Scientist: A phenylalanine in the C-terminal tail of our target, Ribonuclease H, stands out in a site that also holds a cluster of acidic side chains. The binder is an 83-residue minibinder with three helices.

The target sequence is: MANEITIYTDGAASGNPGPGGYGVVLVSGKHRLEKSGGFRLTTNNRMELLAVITGLEALKKPGSRVVVYTDSRYVADSVTKGWVFQWEAKGFRKKKNPDLWIRFLKVYRQHNVKFVWIKGHNNHPENELCDRMAVEASRRDGLPEDTGYTPDNDNDELFNDQMI

The starting binder is: QNPFERAARSLMNQLGDGMLEDFSPEFKAKREAFKKTYLDARRRYRASTDPGEKRAIVDDFIREGNKFLAALQAEQAAVRAAQ

Modelled complex:
Amino acid sequence: MANEITIYTDGAASGNPGPGGYGVVLVSGKHRLEKSGGFRLTTNNRMELLAVITGLEALKKPGSRVVVYTDSRYVADSVTKGWVFQWEAKGFRKKKNPDLWIRFLKVYRQHNVKFVWIKGHNNHPENELCDRMAVEASRRDGLPEDTGYTPDNDNDELFNDQMI
Amino acid sequence: QNPFERAARSLMNQLGDGMLEDFSPEFKAKREAFKKTYLDARRRYRASTDPGEKRAIVDDFIREGNKFLAALQAEQAAVRAAQ
Repeated sequence: MANEITIYTDGAASGNPGPGGYGVVLVSGKHRLEKSGGFRLTTNNRMELLAVITGLEALKKPGSRVVVYTDSRYVADSVTKGWVFQWEAKGFRKKKNPDLWIRFLKVYRQHNVKFVWIKGHNNHPENELCDRMAVEASRRDGLPEDTGYTPDNDNDELFNDQMI
Repeated sequence: QNPFERAARSLMNQLGDGMLEDFSPEFKAKREAFKKTYLDARRRYRASTDPGEKRAIVDDFIREGNKFLAALQAEQAAVRAAQ
């Protein structure tokens, strides 16, 4: 009997772009796994998406029923409104973060994934933990590069991903 | 993470990605104006040494961010109704 897997995620980058991290908590029945990581130069949206990817990639059994909690509309809307599939069909032309979206789609298609968008982490203790894990990870010494991140000359940090 | 960065992150997490070409010229102008508001608020916050001024910058940014978010939600609804 396969349990439903619940994945809680959060990502953050200071300065945006800047040092960043992600936090992930996976729960399946009585089993629990926590994951985090940090990068010396990245964005909020990259860390939010990477948190989800990391959670899904930790799953060992294909065809799992998964619920993902995120406070990122960038991640949740792109999937639930079908935008990412349209972007993929057009080769991600003029879309930011194609490296992570391609990686996401590969693992997303291996499972039965539902997204639940939450407004902030108020009353969501696991997402609050993910936030603390993300911030802690972003403050570590010797952080690796986010090699898929391409700095943008216009320095539009609030809208540094897609045009919205 | 400082209070301005928390406010900006909270707003960013509520923004989605959309097809900018579907939005009205009026909304596109609001988006460009808000981008300028954000960059100016960030610059002023980083330059300030006065805790009271820093709080005022954050509070004003939150108000302007909420106005922009409401405008975005209204524009998204108008685009959906036209489909």

How are the designs compared?

Colleague: Each is set against the parent, the best design so far. All structures, and all verdicts on whether an edit helps, hurts or leaves binding alone, are computed rather than measured.

Scientist: What does R31K do in the binder's helix 2?

Colleague: It is predicted to weaken binding. R31 lies against target F159, that tail phenylalanine, and I164, whose backbone it also hydrogen-bonds. The lysine design cannot be placed reliably, so the cause is unclear.

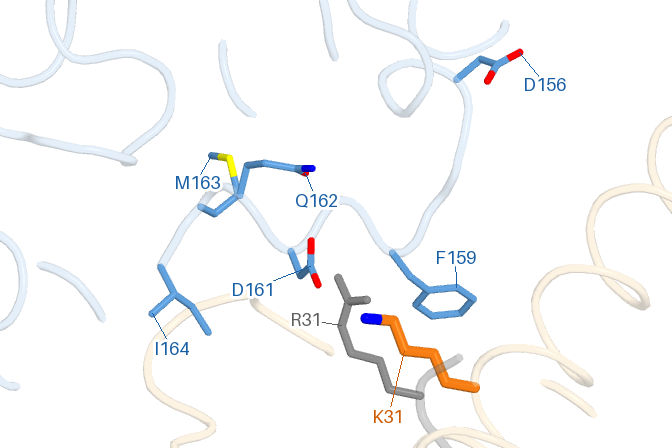
R31K is shown with the old side chain gray, the new one orange and target residues blue, including F159, M163 and I164. These views use one predicted model apiece and draw its polar contacts as dashes; a bond that most other predictions lack is treated as absent in the text.

Scientist: And E5N, in helix 1?

Colleague: That design is predicted to bind far worse. E5 hydrogen-bonds to target S14 and the backbone of G15. Asparagine's position is uncertain, but it is shorter and uncharged, and may fail to reach that loop.

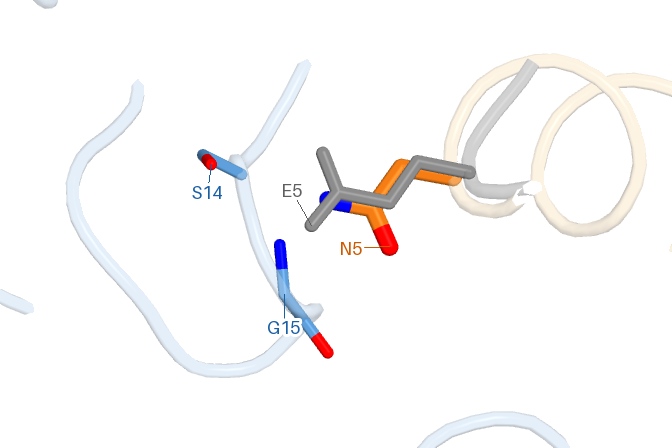
E5N is shown beside target S14 and G15.

Scientist: How does K35H fare in helix 2?

Colleague: It is computed to be unfavorable. K35 rests against target F159. No dependable pose emerges for histidine, whose ring may be a poor substitute for lysine's flexible hydrocarbon stem.

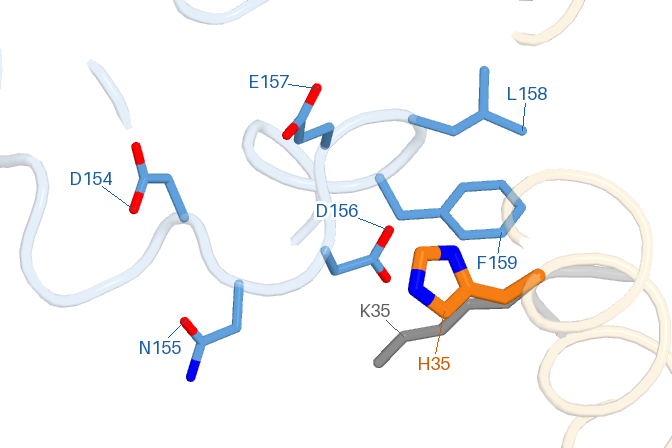
K35H appears with the target stretch from D154 to F159.

Scientist: What about N13D, in helix 1?

Colleague: It is predicted to be highly deleterious. N13 hydrogen-bonds to target E48 and D71, and its backbone bonds to that of R73. Aspartate's contacts are unresolved, but it would replace a hydrogen-bond donor with a negative charge beside those acids, probably causing repulsion.

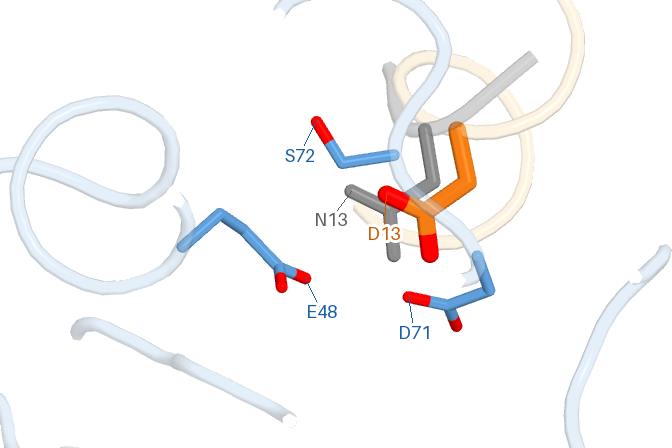
N13D is laid onto the parent's pose, with target E48, D71 and S72.

Scientist: And G18Y, in the loop after helix 1?

Colleague: It is predicted to weaken binding greatly. G18 only grazes target W83, M163 and I164, and the tyrosine design has no trustworthy placement. The loop may need glycine's small size or backbone freedom.

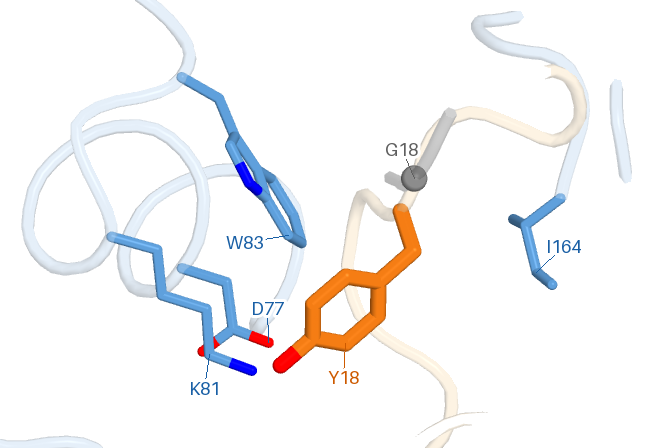
G18Y is overlaid on the parent's pose, near target D77, K81, W83 and I164.

Scientist: What happens with Q14H, in helix 1?

Colleague: The design is predicted to bind much worse. Q14 makes only glancing contact with target R73, W117 and K119, and histidine's placement is unsure. These contacts don't explain so large a loss.

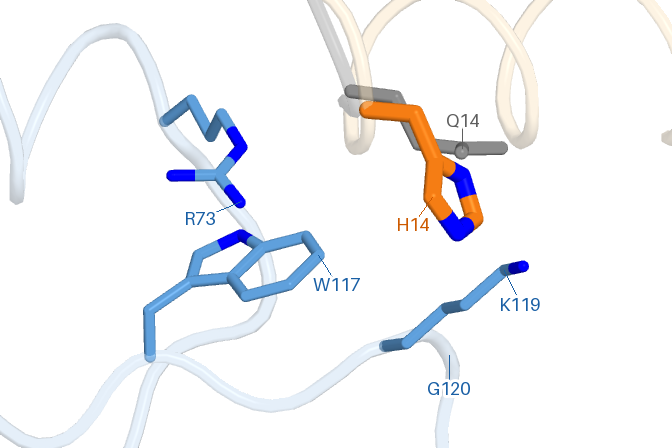
Q14H is set onto the parent's pose, beside target R73, W117 and K119.

Scientist: How about F27S, in helix 2?

Colleague: It is predicted to be harmful. F27 just brushes target I164, and the serine design gives no clear pose. Losing a large hydrophobic ring might loosen the binder's own packing.

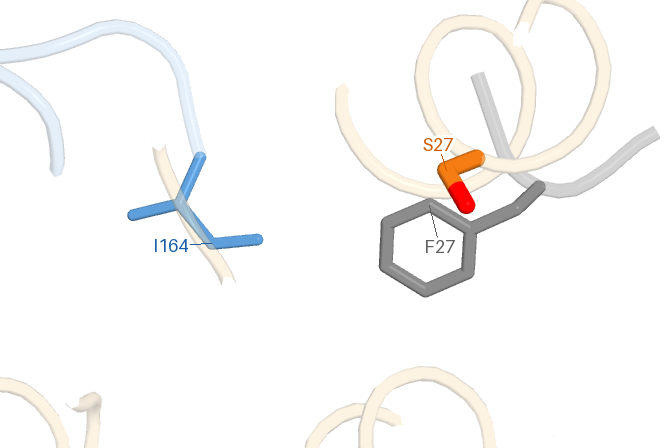
F27S is superimposed on the parent's pose, next to target I164.

Scientist: What does R9H do in helix 1?

Colleague: That design is predicted to bind worse. R9 forms salt bridges with target D10 and D131, hydrogen-bonds to the G11 backbone and touches A12. Histidine cannot be located with confidence, but being shorter and mostly neutral, it probably cannot keep those bridges.

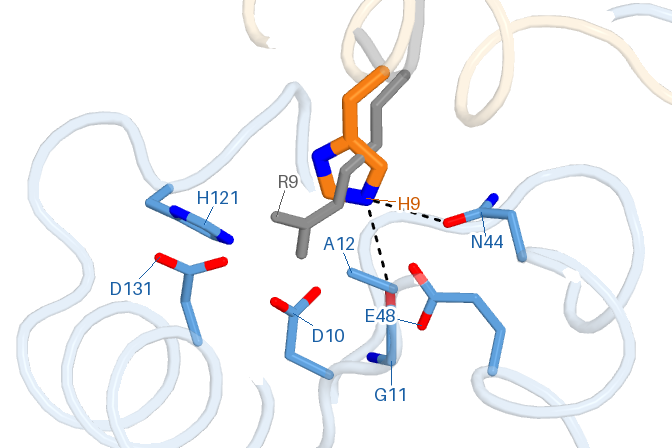
R9H is shown among target D10, G11, A12 and D131.

Scientist: And Q1L, at the binder's N-terminus?

Colleague: It is predicted to strengthen binding, and this design replaces the start as the parent. Q1 hardly reaches target A13 and R139, whereas L1 settles against S14. Elsewhere, binder R6 gains a salt bridge with target D131, binder N13 meets target S72, and binder D17 meets target W83. The benefit may come partly from better seating of the whole helix.

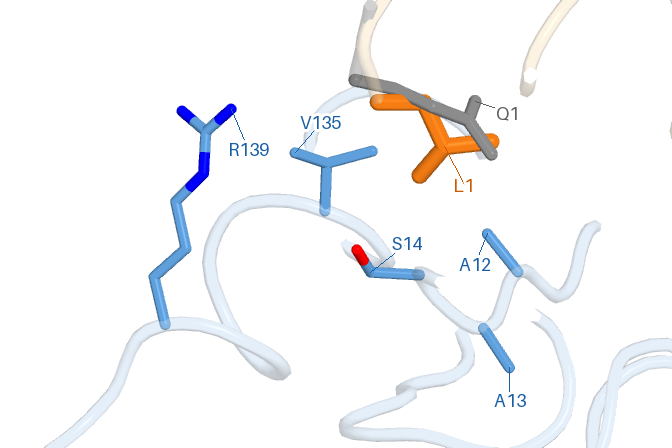
Q1L appears with target A13, S14, V135 and R139.

Scientist: On that parent, what about R9L?

Colleague: It is computed to be strongly unfavorable. R9 here keeps its earlier contacts and also touches target N44. Leucine's pose is undetermined, but its side chain can form neither salt bridges nor hydrogen bonds. Together with R9H, this suggests that the acidic pocket needs a long, positive side chain.

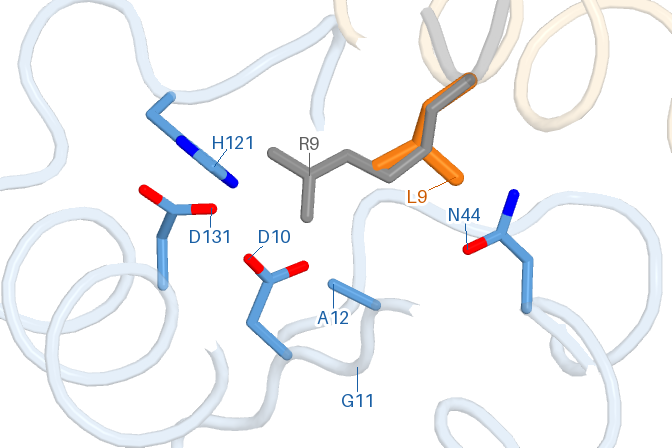
R9L is laid onto the parent's pose, with target D10, A12, N44 and D131.

Scientist: How does D17P fare, in the loop after helix 1?

Colleague: It is predicted to be beneficial and joins Q1L in the parent. D17 touches target W83 and W87; P17 keeps those and adds Y74, D77 and S78. Proline's nonpolar ring plausibly suits this aromatic patch, and the edit also removes a negative charge near target D77.

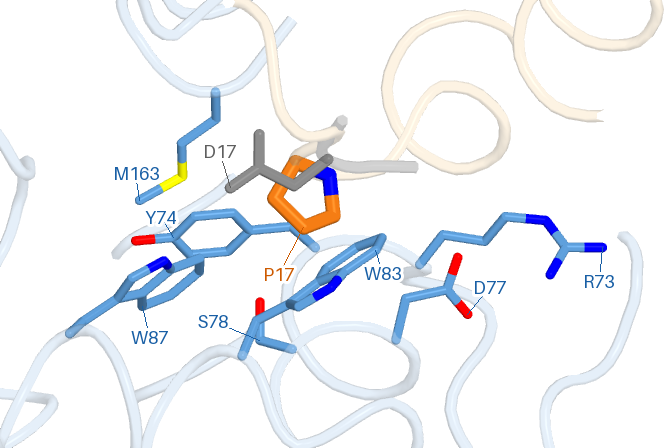
D17P is shown with target Y74, D77, S78, W83 and W87.

Scientist: What about R6H, in helix 1?

Colleague: It is predicted to weaken binding. R6's salt bridge with target D131 disappears, and H6 finds no lasting partner. Binder R9 also loses target N44. Binder G16, F27 and F68 gain contacts with target I164, apparently without making up the loss.

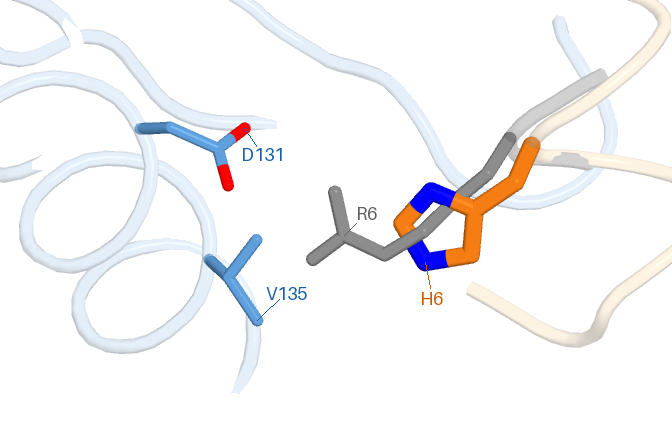
R6H appears beside target D131 and V135.

Scientist: And R6Y?

Colleague: This design is also predicted to bind worse. Y6 hydrogen-bonds to target D131 in place of the salt bridge, and binder G16 gains a backbone bond to target I164. Both replacements suggest that positive charge matters here, so the parent keeps R6.

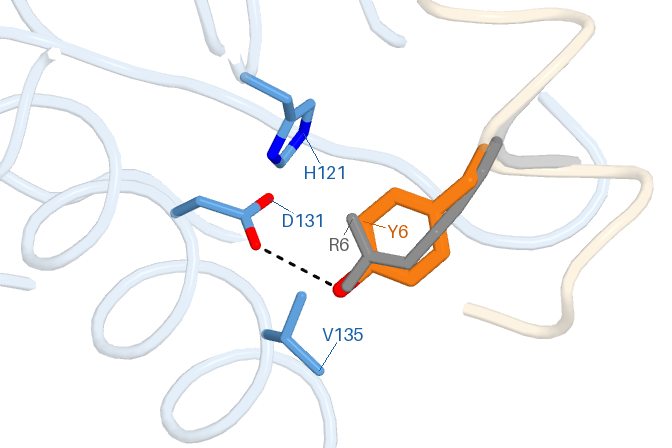
R6Y is shown near target H121, D131 and V135.

Scientist: What does R31L do in helix 2?

Colleague: It is predicted to be neutral, and the parent is unchanged. Here R31 leans on target F159 and hydrogen-bonds to its backbone. L31 holds no consistent target contact, while binder L1 picks up target A12. Arginine thus seems dispensable in this parent, so its lost contacts alone are a doubtful explanation for R31K.

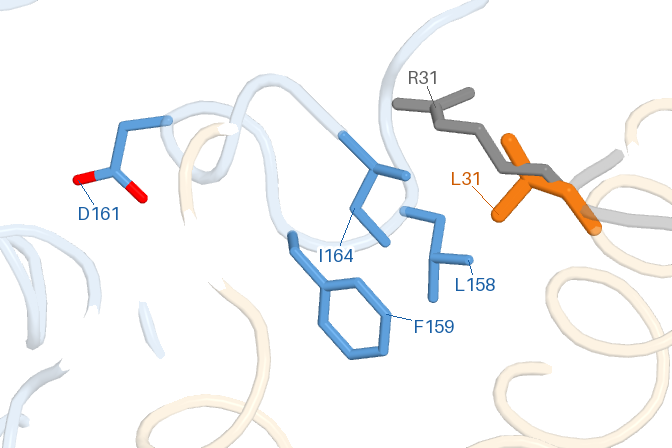
R31L appears with target L158, F159, D161 and I164.

Scientist: How about M12T, in helix 1?

Colleague: It is predicted to be helpful and is carried forward. M12 lies against target N44 and N45, whereas T12 meets L158 in the target's tail. Binder G16 gains a backbone bond to target I164, and binder R31 bonds to the backbones of target N160 and M163, though binder M19 loses target W83. The smaller side chain may let the tail settle closer.

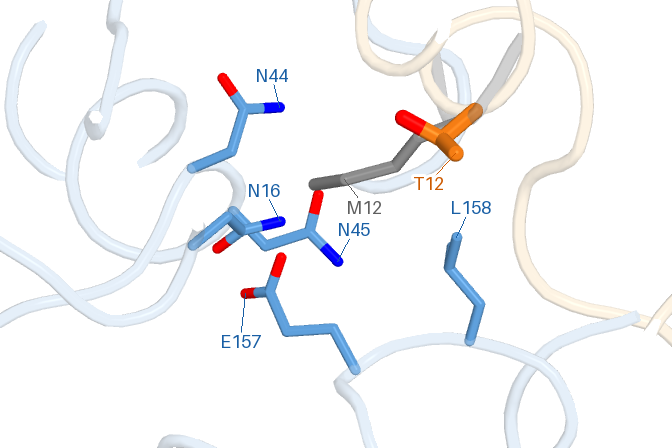
M12T is shown with target N44, N45, E157 and L158.

Scientist: Which design is best overall?

Colleague: Q1L/M12T/D17P, which is predicted to bind far better than the start and has a confidently modelled interface.

Its sequence is: LNPFERAARSLTNQLGPGMLEDFSPEFKAKREAFKKTYLDARRRYRASTDPGEKRAIVDDFIREGNKFLAALQAEQAAVRAAQ

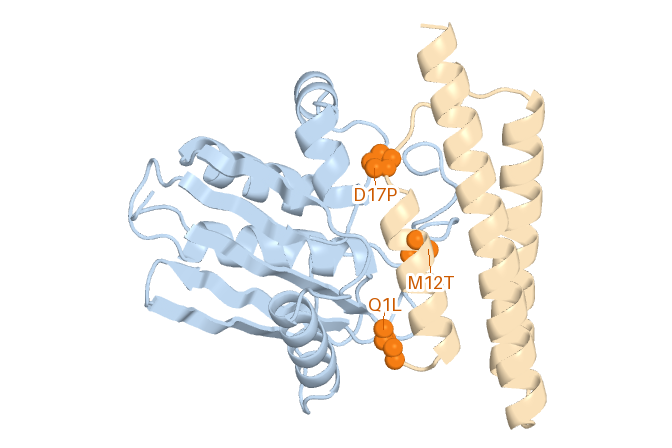
The whole final complex is shown with the target pale blue, the binder pale orange and side chains that differ from the start as orange spheres.

Scientist: So what does this target want from a binder?

Colleague: The predictions favor a helix 1 that complements the target's acids: arginine at binder position 9 for target D10 and D131, arginine at 6, and a neutral hydrogen-bond donor, N13, for target E48 and D71. They also favor binder E5 and L1 by the target's S14 loop, proline at 17 against target Y74, W83 and W87, and a compact threonine at 12 against target L158. Binder F34, K35 and Y38 surround target F159, while binder F23 and L72 give target I164 a hydrophobic seat.

In the binder, they argue against removing the charge at 5, 6 or 9, placing an acid at 13, or putting a bulky ring in place of G18. Histidine at 14 or 35, serine at 27 and lysine at 31 are also disfavored, for less certain reasons, although position 31 tolerates leucine.